Biochemist: The target is a ferritin-like domain-containing protein from Microvirga.

Target sequence: MDPGYQINCFNRRIIAQALLRLLADTDRLAMKTQTVWWSLQGSALALLDRALERQRQDLLDGMTPLARRVRALSSDIAIDHATLNAHARIVASQPKGTSERETLRQLPLDHQKVSEVIRCARTLAATLDDDTTLSLLDLRLIAHETAMSQLKDLFSVLDERHDLLSQQANECLIPGVEVPA

Starting minibinder sequence: MKKKLSKKEEKEAEKAIEELIEKVFEAMHDYAQGNKGSKKELKKLLKKLKKLYKKYPDYEFLATLIEFVEKLLK

Backbone model:
Amino acid sequence: MDPGYQINCFNRRIIAQALLRLLADTDRLAMKTQTVWWSLQGSALALLDRALERQRQDLLDGMTPLARRVRALSSDIAIDHATLNAHARIVASQPKGTSERETLRQLPLDHQKVSEVIRCARTLAATLDDDTTLSLLDLRLIAHETAMSQLKDLFSVLDERHDLLSQQANECLIPGVEVPA
Amino acid sequence: MKKKLSKKEEKEAEKAIEELIEKVFEAMHDYAQGNKGSKKELKKLLKKLKKLYKKYPDYEFLATLIEFVEKLLK
Repeated sequence: MDPGYQINCFNRRIIAQALLRLLADTDRLAMKTQTVWWSLQGSALALLDRALERQRQDLLDGMTPLARRVRALSSDIAIDHATLNAHARIVASQPKGTSERETLRQLPLDHQKVSEVIRCARTLAATLDDDTTLSLLDLRLIAHETAMSQLKDLFSVLDERHDLLSQQANECLIPGVEVPA
Repeated sequence: MKKKLSKKEEKEAEKAIEELIEKVFEAMHDYAQGNKGSKKELKKLLKKLKKLYKKYPDYEFLATLIEFVEKLLK
């Protein structure tokens, strides 16, 4: 047996474990995005409906390459709902009474948290010369950063709409006060 | 140079490394969430990573992980 083969098998298992954790959080974030998407009302629905639909689908589509890579790296790792639930760390639900706006603000934070997991896994893959995993992680990292940026832009529009309505009420009470852009 | 690990010693090293890496990933996720005490836990795990690398220096990827965690804690 080639001694380098044994080290490579262990290195594969280390990378596969990192990807399993990423897969678990990706699944959890997809489901969380779906429940938030289904709960949208009013202005949030008008602005976020298509964005959340597409982000949920990207997360689901991203799971397949991750799952296949985990299996390619280590045949011993079972991928099932129990295993994914055991490894996921994204918080699925918000406390009762949490506002829609506060719940929405969690999504870009969740994407940021997953991005940190990706960066750690990427560092391991690069060090262990796993170019295939490295390429996969770079695509996932871009996807999460894009989703986070899109959400922040859309939240800015929601906040501006709220600020404009508040400023208009104040103008009725204090004529002549201009609203800054 | 360094004495080559026996098959039993390799199994022990691999188990210890896997267990510690699992905890490091959990702590990094908690730290990214801003969970209370997570920075202290990650610093504690960093010390354990350094001790593990000193004990098993042939696992060079541990040095890379140590550097990543150090950057994260800055």

Structural biologist: All the structures and changes in binding here are computed, and none has been checked by experiment.

Biochemist: What does Glu14Arg do in the binder's first helix?

Structural biologist: Computed binding goes down. Glu14 rests against the target's Phe10, but with arginine the complex cannot be placed reliably. A positive charge near the target's Arg13 may be unwelcome. The starting design remains the template.

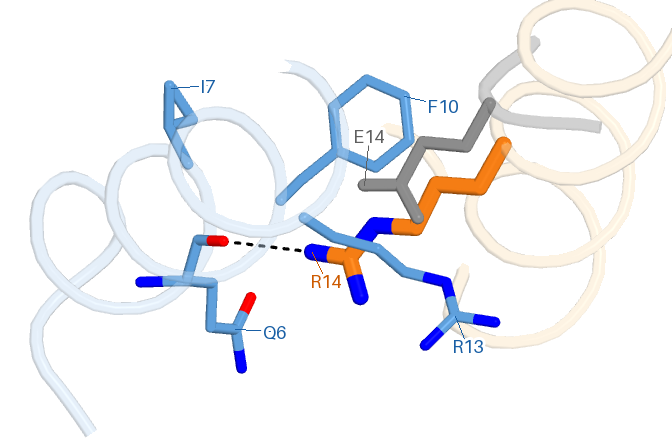
Glu14Arg near target Phe10 and Arg13, with the old side chain gray, the new one orange and target residues blue. Only one of the repeated predictions is pictured each time, with dashes for its possible hydrogen bonds; a bond that most other predictions lack is treated as absent in the text.

Biochemist: And Glu14Ala?

Structural biologist: This mutant is also inferior by the score, again without a dependable binding mode. Alanine adds no positive charge, so repulsion cannot explain both results. Glutamate itself probably contributes, through its charge or its fit against target Phe10.

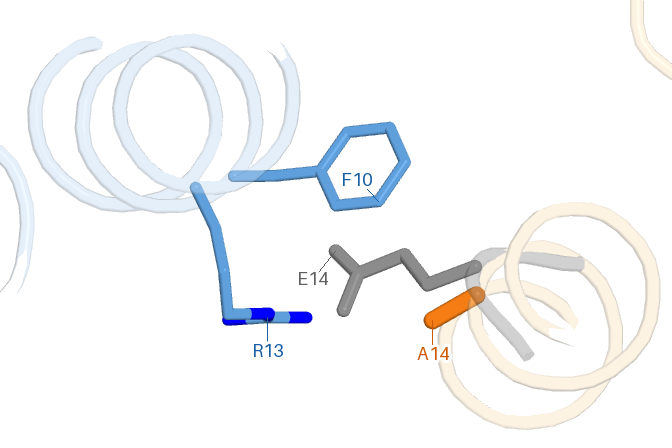
Glu14Ala laid onto the earlier design's pose, beside target Phe10 and Arg13.

Biochemist: What about Glu60Val/Phe61Thr, in the third helix?

Structural biologist: Computed binding goes up, and this becomes the template. Glu60 has no lasting contact, whereas Val60 meets the target's Thr127. Phe61 touches target Phe10, Ile14, Leu124 and Leu128; Thr61 keeps only Leu128, but the binder's Leu65 now reaches Leu124. Removing the ring may let the helix settle better, though neither mutation can be credited alone.

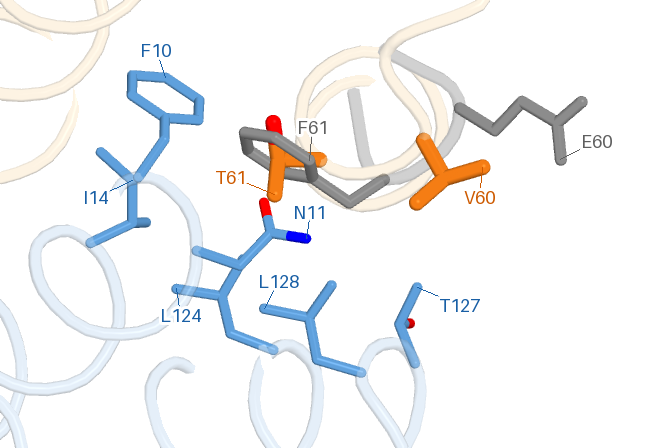
Glu60Val/Phe61Thr with target Phe10, Ile14, Leu124, Thr127 and Leu128.

Biochemist: How does Glu18Lys fare in the first helix?

Structural biologist: It is far inferior by the score. Glu18 lies against the target's Arg13 and forms a salt bridge with it. Lysine would turn that attraction into repulsion, which may be why no trustworthy arrangement emerges.

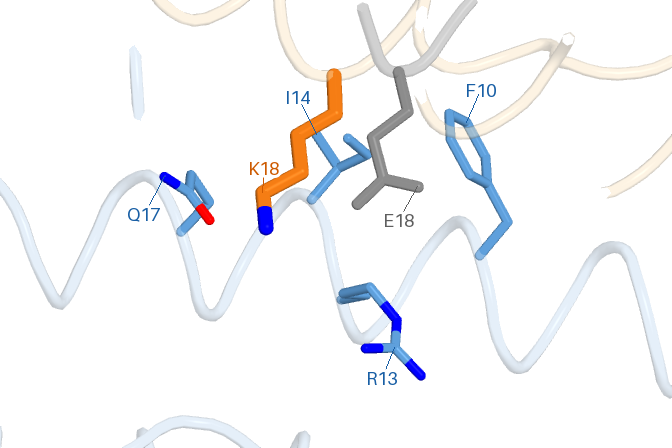
Glu18Lys beside target Arg13, Ile14 and Gln17.

Biochemist: What happens a turn further along, with Glu22Asp?

Structural biologist: Computed binding goes down. Glu22 only grazes the target's Gln17 and Arg21, while the shorter aspartate makes a salt bridge to Arg21. That looks like a gain, so the contacts do not explain the result.

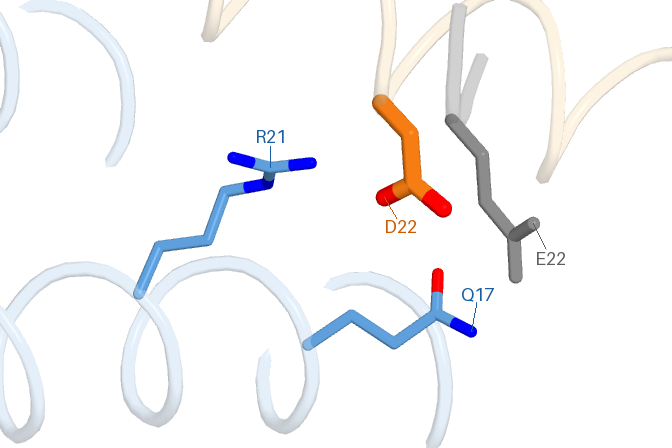
Glu22Asp with target Gln17 and Arg21.

Biochemist: And Ala32Met, toward the end of that helix?

Structural biologist: Computed binding rises sharply, and this mutant is the new template. Alanine hardly reaches the target's Lys113 and Glu116, whereas methionine settles against Glu116 and Val117. Its long, flexible, nonpolar side chain probably covers surface that alanine leaves unused.

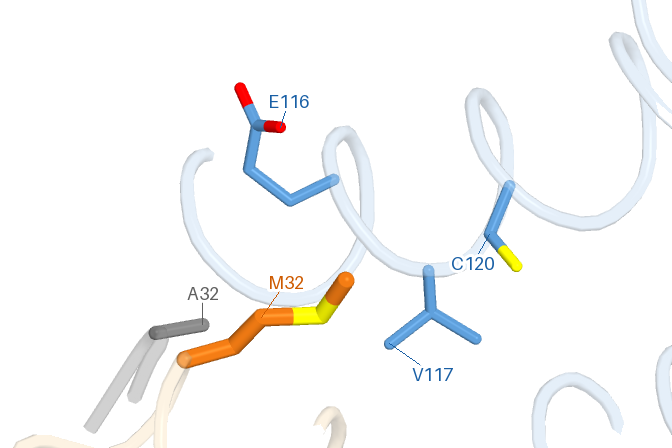
Ala32Met with target Glu116, Val117 and Cys120.

Biochemist: What comes of Phe25Pro/Gln33Glu, both in the first helix?

Structural biologist: The pair is far inferior by the score, with no reliable docked structure. In the template, Phe25 nestles among the target's Gln17, Ala18, Arg21, Cys120 and Leu124, and Gln33 leans on its Arg89 and Lys113. Proline removes the ring and tends to disrupt helices, making it the likelier cause, but the mutations are not separated.

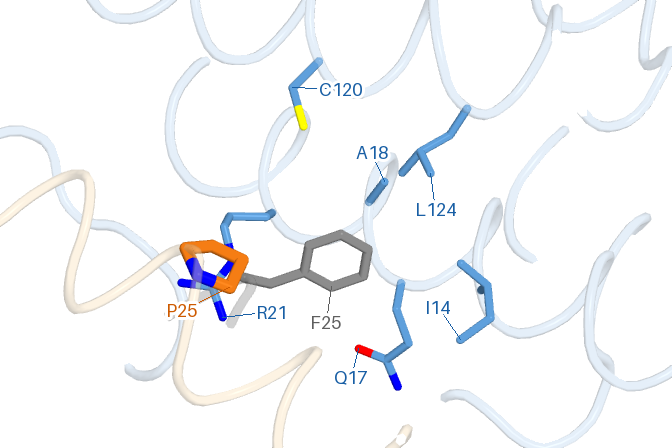
Phe25Pro among target Gln17, Ala18, Arg21, Cys120 and Leu124.

Biochemist: How about Met32Gln/Leu72Val?

Structural biologist: Computed binding falls steeply. Gln32 still touches the target's Glu116 but loses Val117. In the third helix, Leu72 only brushes Glu116, and valine has no persistent contact. The binder's Glu18 does gain contact with target Gln17. A polar amide probably suits Val117 less than methionine does, although Leu72Val may share the blame.

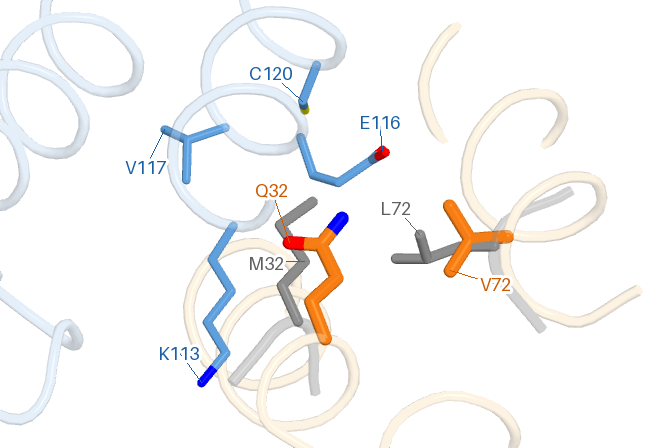
Met32Gln/Leu72Val with target Lys113, Glu116 and Val117.

Biochemist: What does His29Trp do in the first helix?

Structural biologist: By the score, it is inferior to the template. His29 touches the target's Arg21, Asp25 and Arg89, and hydrogen-bonds to Asp25 and the backbone of His87. Tryptophan instead bonds to the Arg89 backbone and lies against Arg89, Ile90, Lys113 and Val117. The binder's Met32 gains target Lys113, but its Phe25 loses Gln17 and its Gln33 loses Arg89 and Lys113. The larger ring seems to give up histidine's polar partners and unsettle its neighbors.

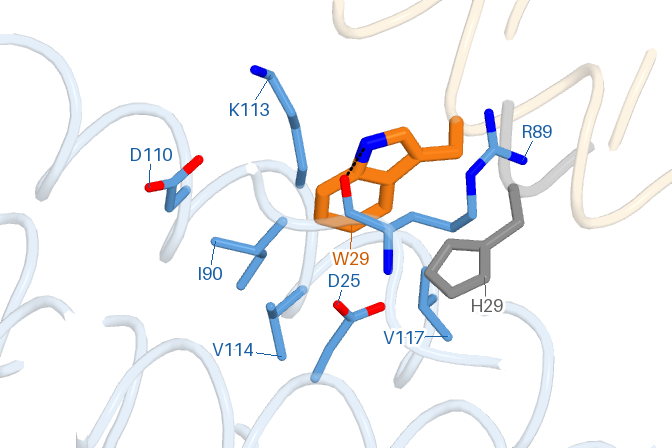
His29Trp with target Asp25, Arg89, Ile90, Lys113 and Val117.

Biochemist: And Glu18Pro/Glu26Gln, along the same helix?

Structural biologist: Computed binding drops a long way, and the binder's placement becomes uncertain. Glu18 contacts the target's Ile14 and pairs with Arg13; Glu26 forms salt bridges with target Arg21 and Arg89 and a hydrogen bond to His87. Both negative charges disappear, and proline may distort the helix. Their separate contributions are unknown.

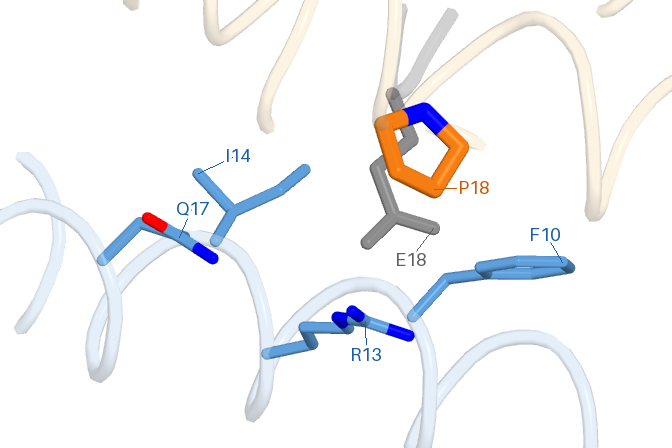
Glu18Pro beside target Arg13 and Ile14.

Biochemist: What does Glu18Lys do now that the template carries Met32?

Structural biologist: Once again it is far inferior by the score. Glu18's salt bridge to target Arg13 and contact with Ile14 give way to an unreliable model. The gain from Met32 apparently cannot offset this charge reversal.

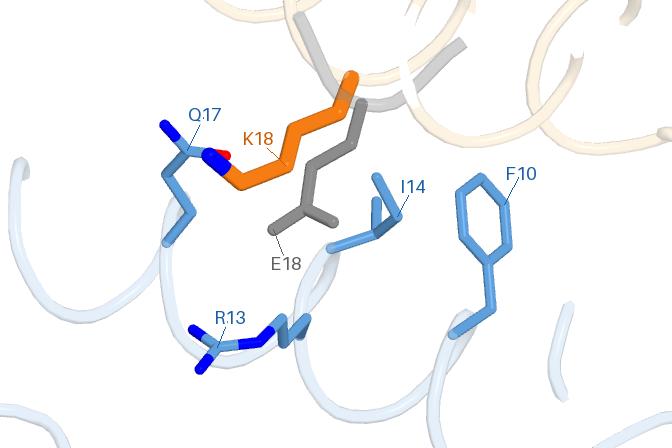
Glu18Lys in the Met32 template, near target Arg13 and Ile14.

Biochemist: What about Glu22Ser/Thr64Leu?

Structural biologist: Computed binding goes down substantially. Ser22 gains a hydrogen bond to the target's Arg21, which glutamate scarcely reaches. In the third helix, Thr64 sits against target Thr123, Leu124 and Thr127, hydrogen-bonding to the last. Leucine loses that bond and touches only Thr127 and Leu128, while the binder's Leu65 loses Leu124. A poorer fit of this helix is plausible, but serine may contribute too.

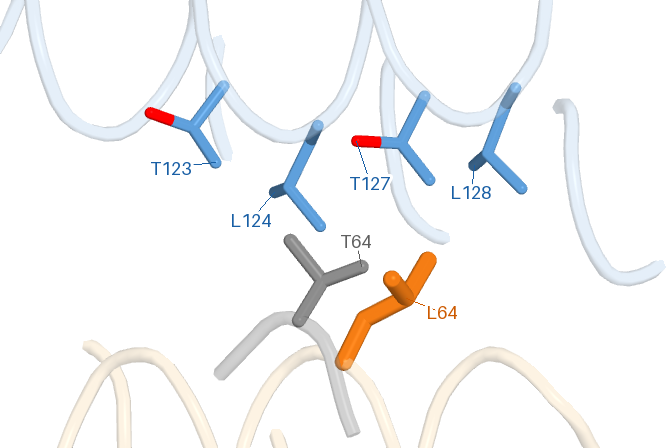
Thr64Leu with target Thr123, Leu124, Thr127 and Leu128.

Biochemist: How does Phe68Trp fare, one turn further on?

Structural biologist: It is inferior by the score. Both rings lie on the target's Arg119, Cys120 and Thr123, but the binder's Thr64 no longer packs against Thr127. The extra bulk finds no new partner and may nudge the helix.

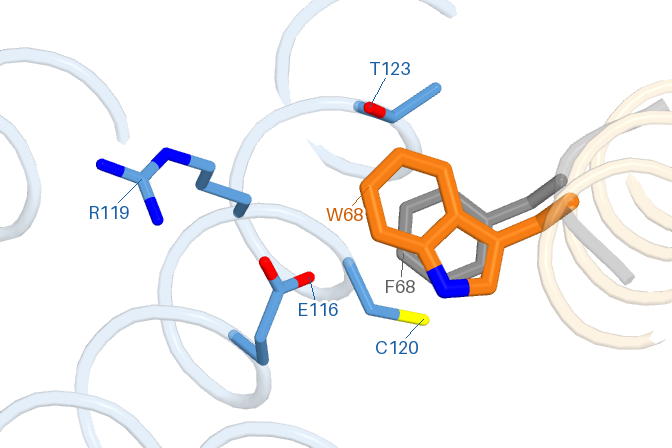
Phe68Trp against target Arg119, Cys120 and Thr123.

Biochemist: And Glu22Asn?

Structural biologist: Computed binding goes up, so Asn22 joins the template. Asparagine rests against the target's Gln17, where glutamate makes only glancing contact. Since similarly sized aspartate does worse, the neutral amide may be what suits this spot. Reaching target Arg21, as aspartate and serine do, is no guarantee of improvement.

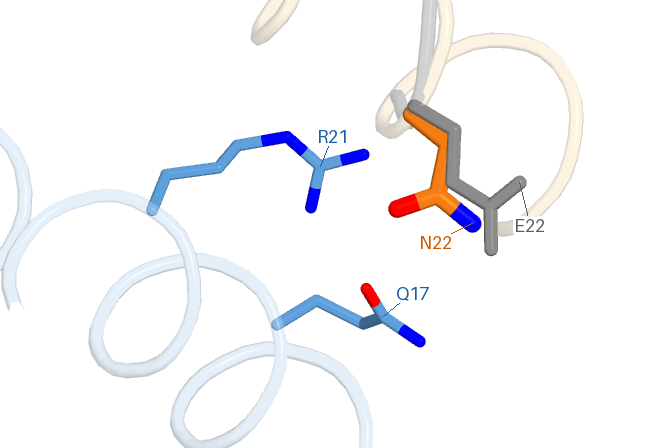
Glu22Asn with target Gln17 and Arg21.

Biochemist: What does Phe68His do?

Structural biologist: Computed binding goes down. Histidine keeps phenylalanine's contacts with the target's Arg119 and Cys120. Elsewhere, the binder's Phe25 loses target Cys120, and its His29 trades contact with Arg21 and Val117 for hydrogen bonds to Asp25 and the His87 backbone. Taken with tryptophan, this suggests that phenylalanine's size and nonpolar ring fit best of those tried.

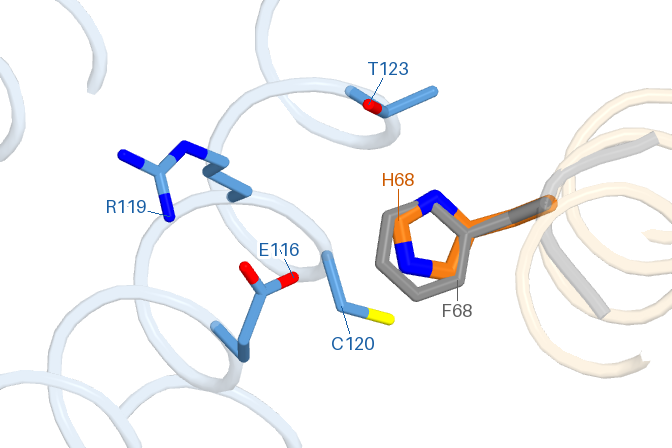
Phe68His against target Arg119 and Cys120.

Biochemist: Which design comes out best overall?

Structural biologist: The one carrying Glu22Asn/Ala32Met/Glu60Val/Phe61Thr. It is far superior to the start by the score, and its interface is predicted with confidence.

Final sequence: MKKKLSKKEEKEAEKAIEELINKVFEAMHDYMQGNKGSKKELKKLLKKLKKLYKKYPDYVTLATLIEFVEKLLK

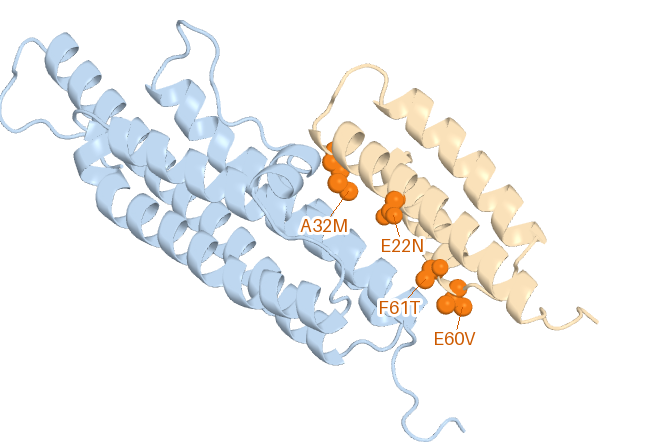
The whole final complex, with the target pale blue, the binder pale orange and the side chains that differ from the start as orange spheres.

Biochemist: So what does this target want from a binder?

Structural biologist: The predictions favor acidic side chains facing its arginines: binder Glu18 at Arg13, Glu26 at Arg21 and Arg89, and Asp30, which is never varied, at Arg89. They also favor keeping Glu14 beside target Phe10 and His29 near Arg89, with neutral Asn22 against Gln17.

Nonpolar packing comes from the binder's Phe25 near target Ala18 and Leu124, Phe68 on Arg119 and Cys120, and especially Met32 on Glu116 and Val117. Around target Leu124, Thr127 and Leu128, the compact binder residues Val60, Thr61 and Thr64 are favored alongside Leu65, though the evidence comes from paired mutations.

The predictions argue against positive charges near target Arg13, tryptophan at binder positions 29 or 68, histidine at 68 and aspartate at 22. Less certainly, they disfavor proline in the first helix, glutamine at 32 and leucine at 64. A new salt bridge or hydrogen bond does not by itself ensure better computed binding.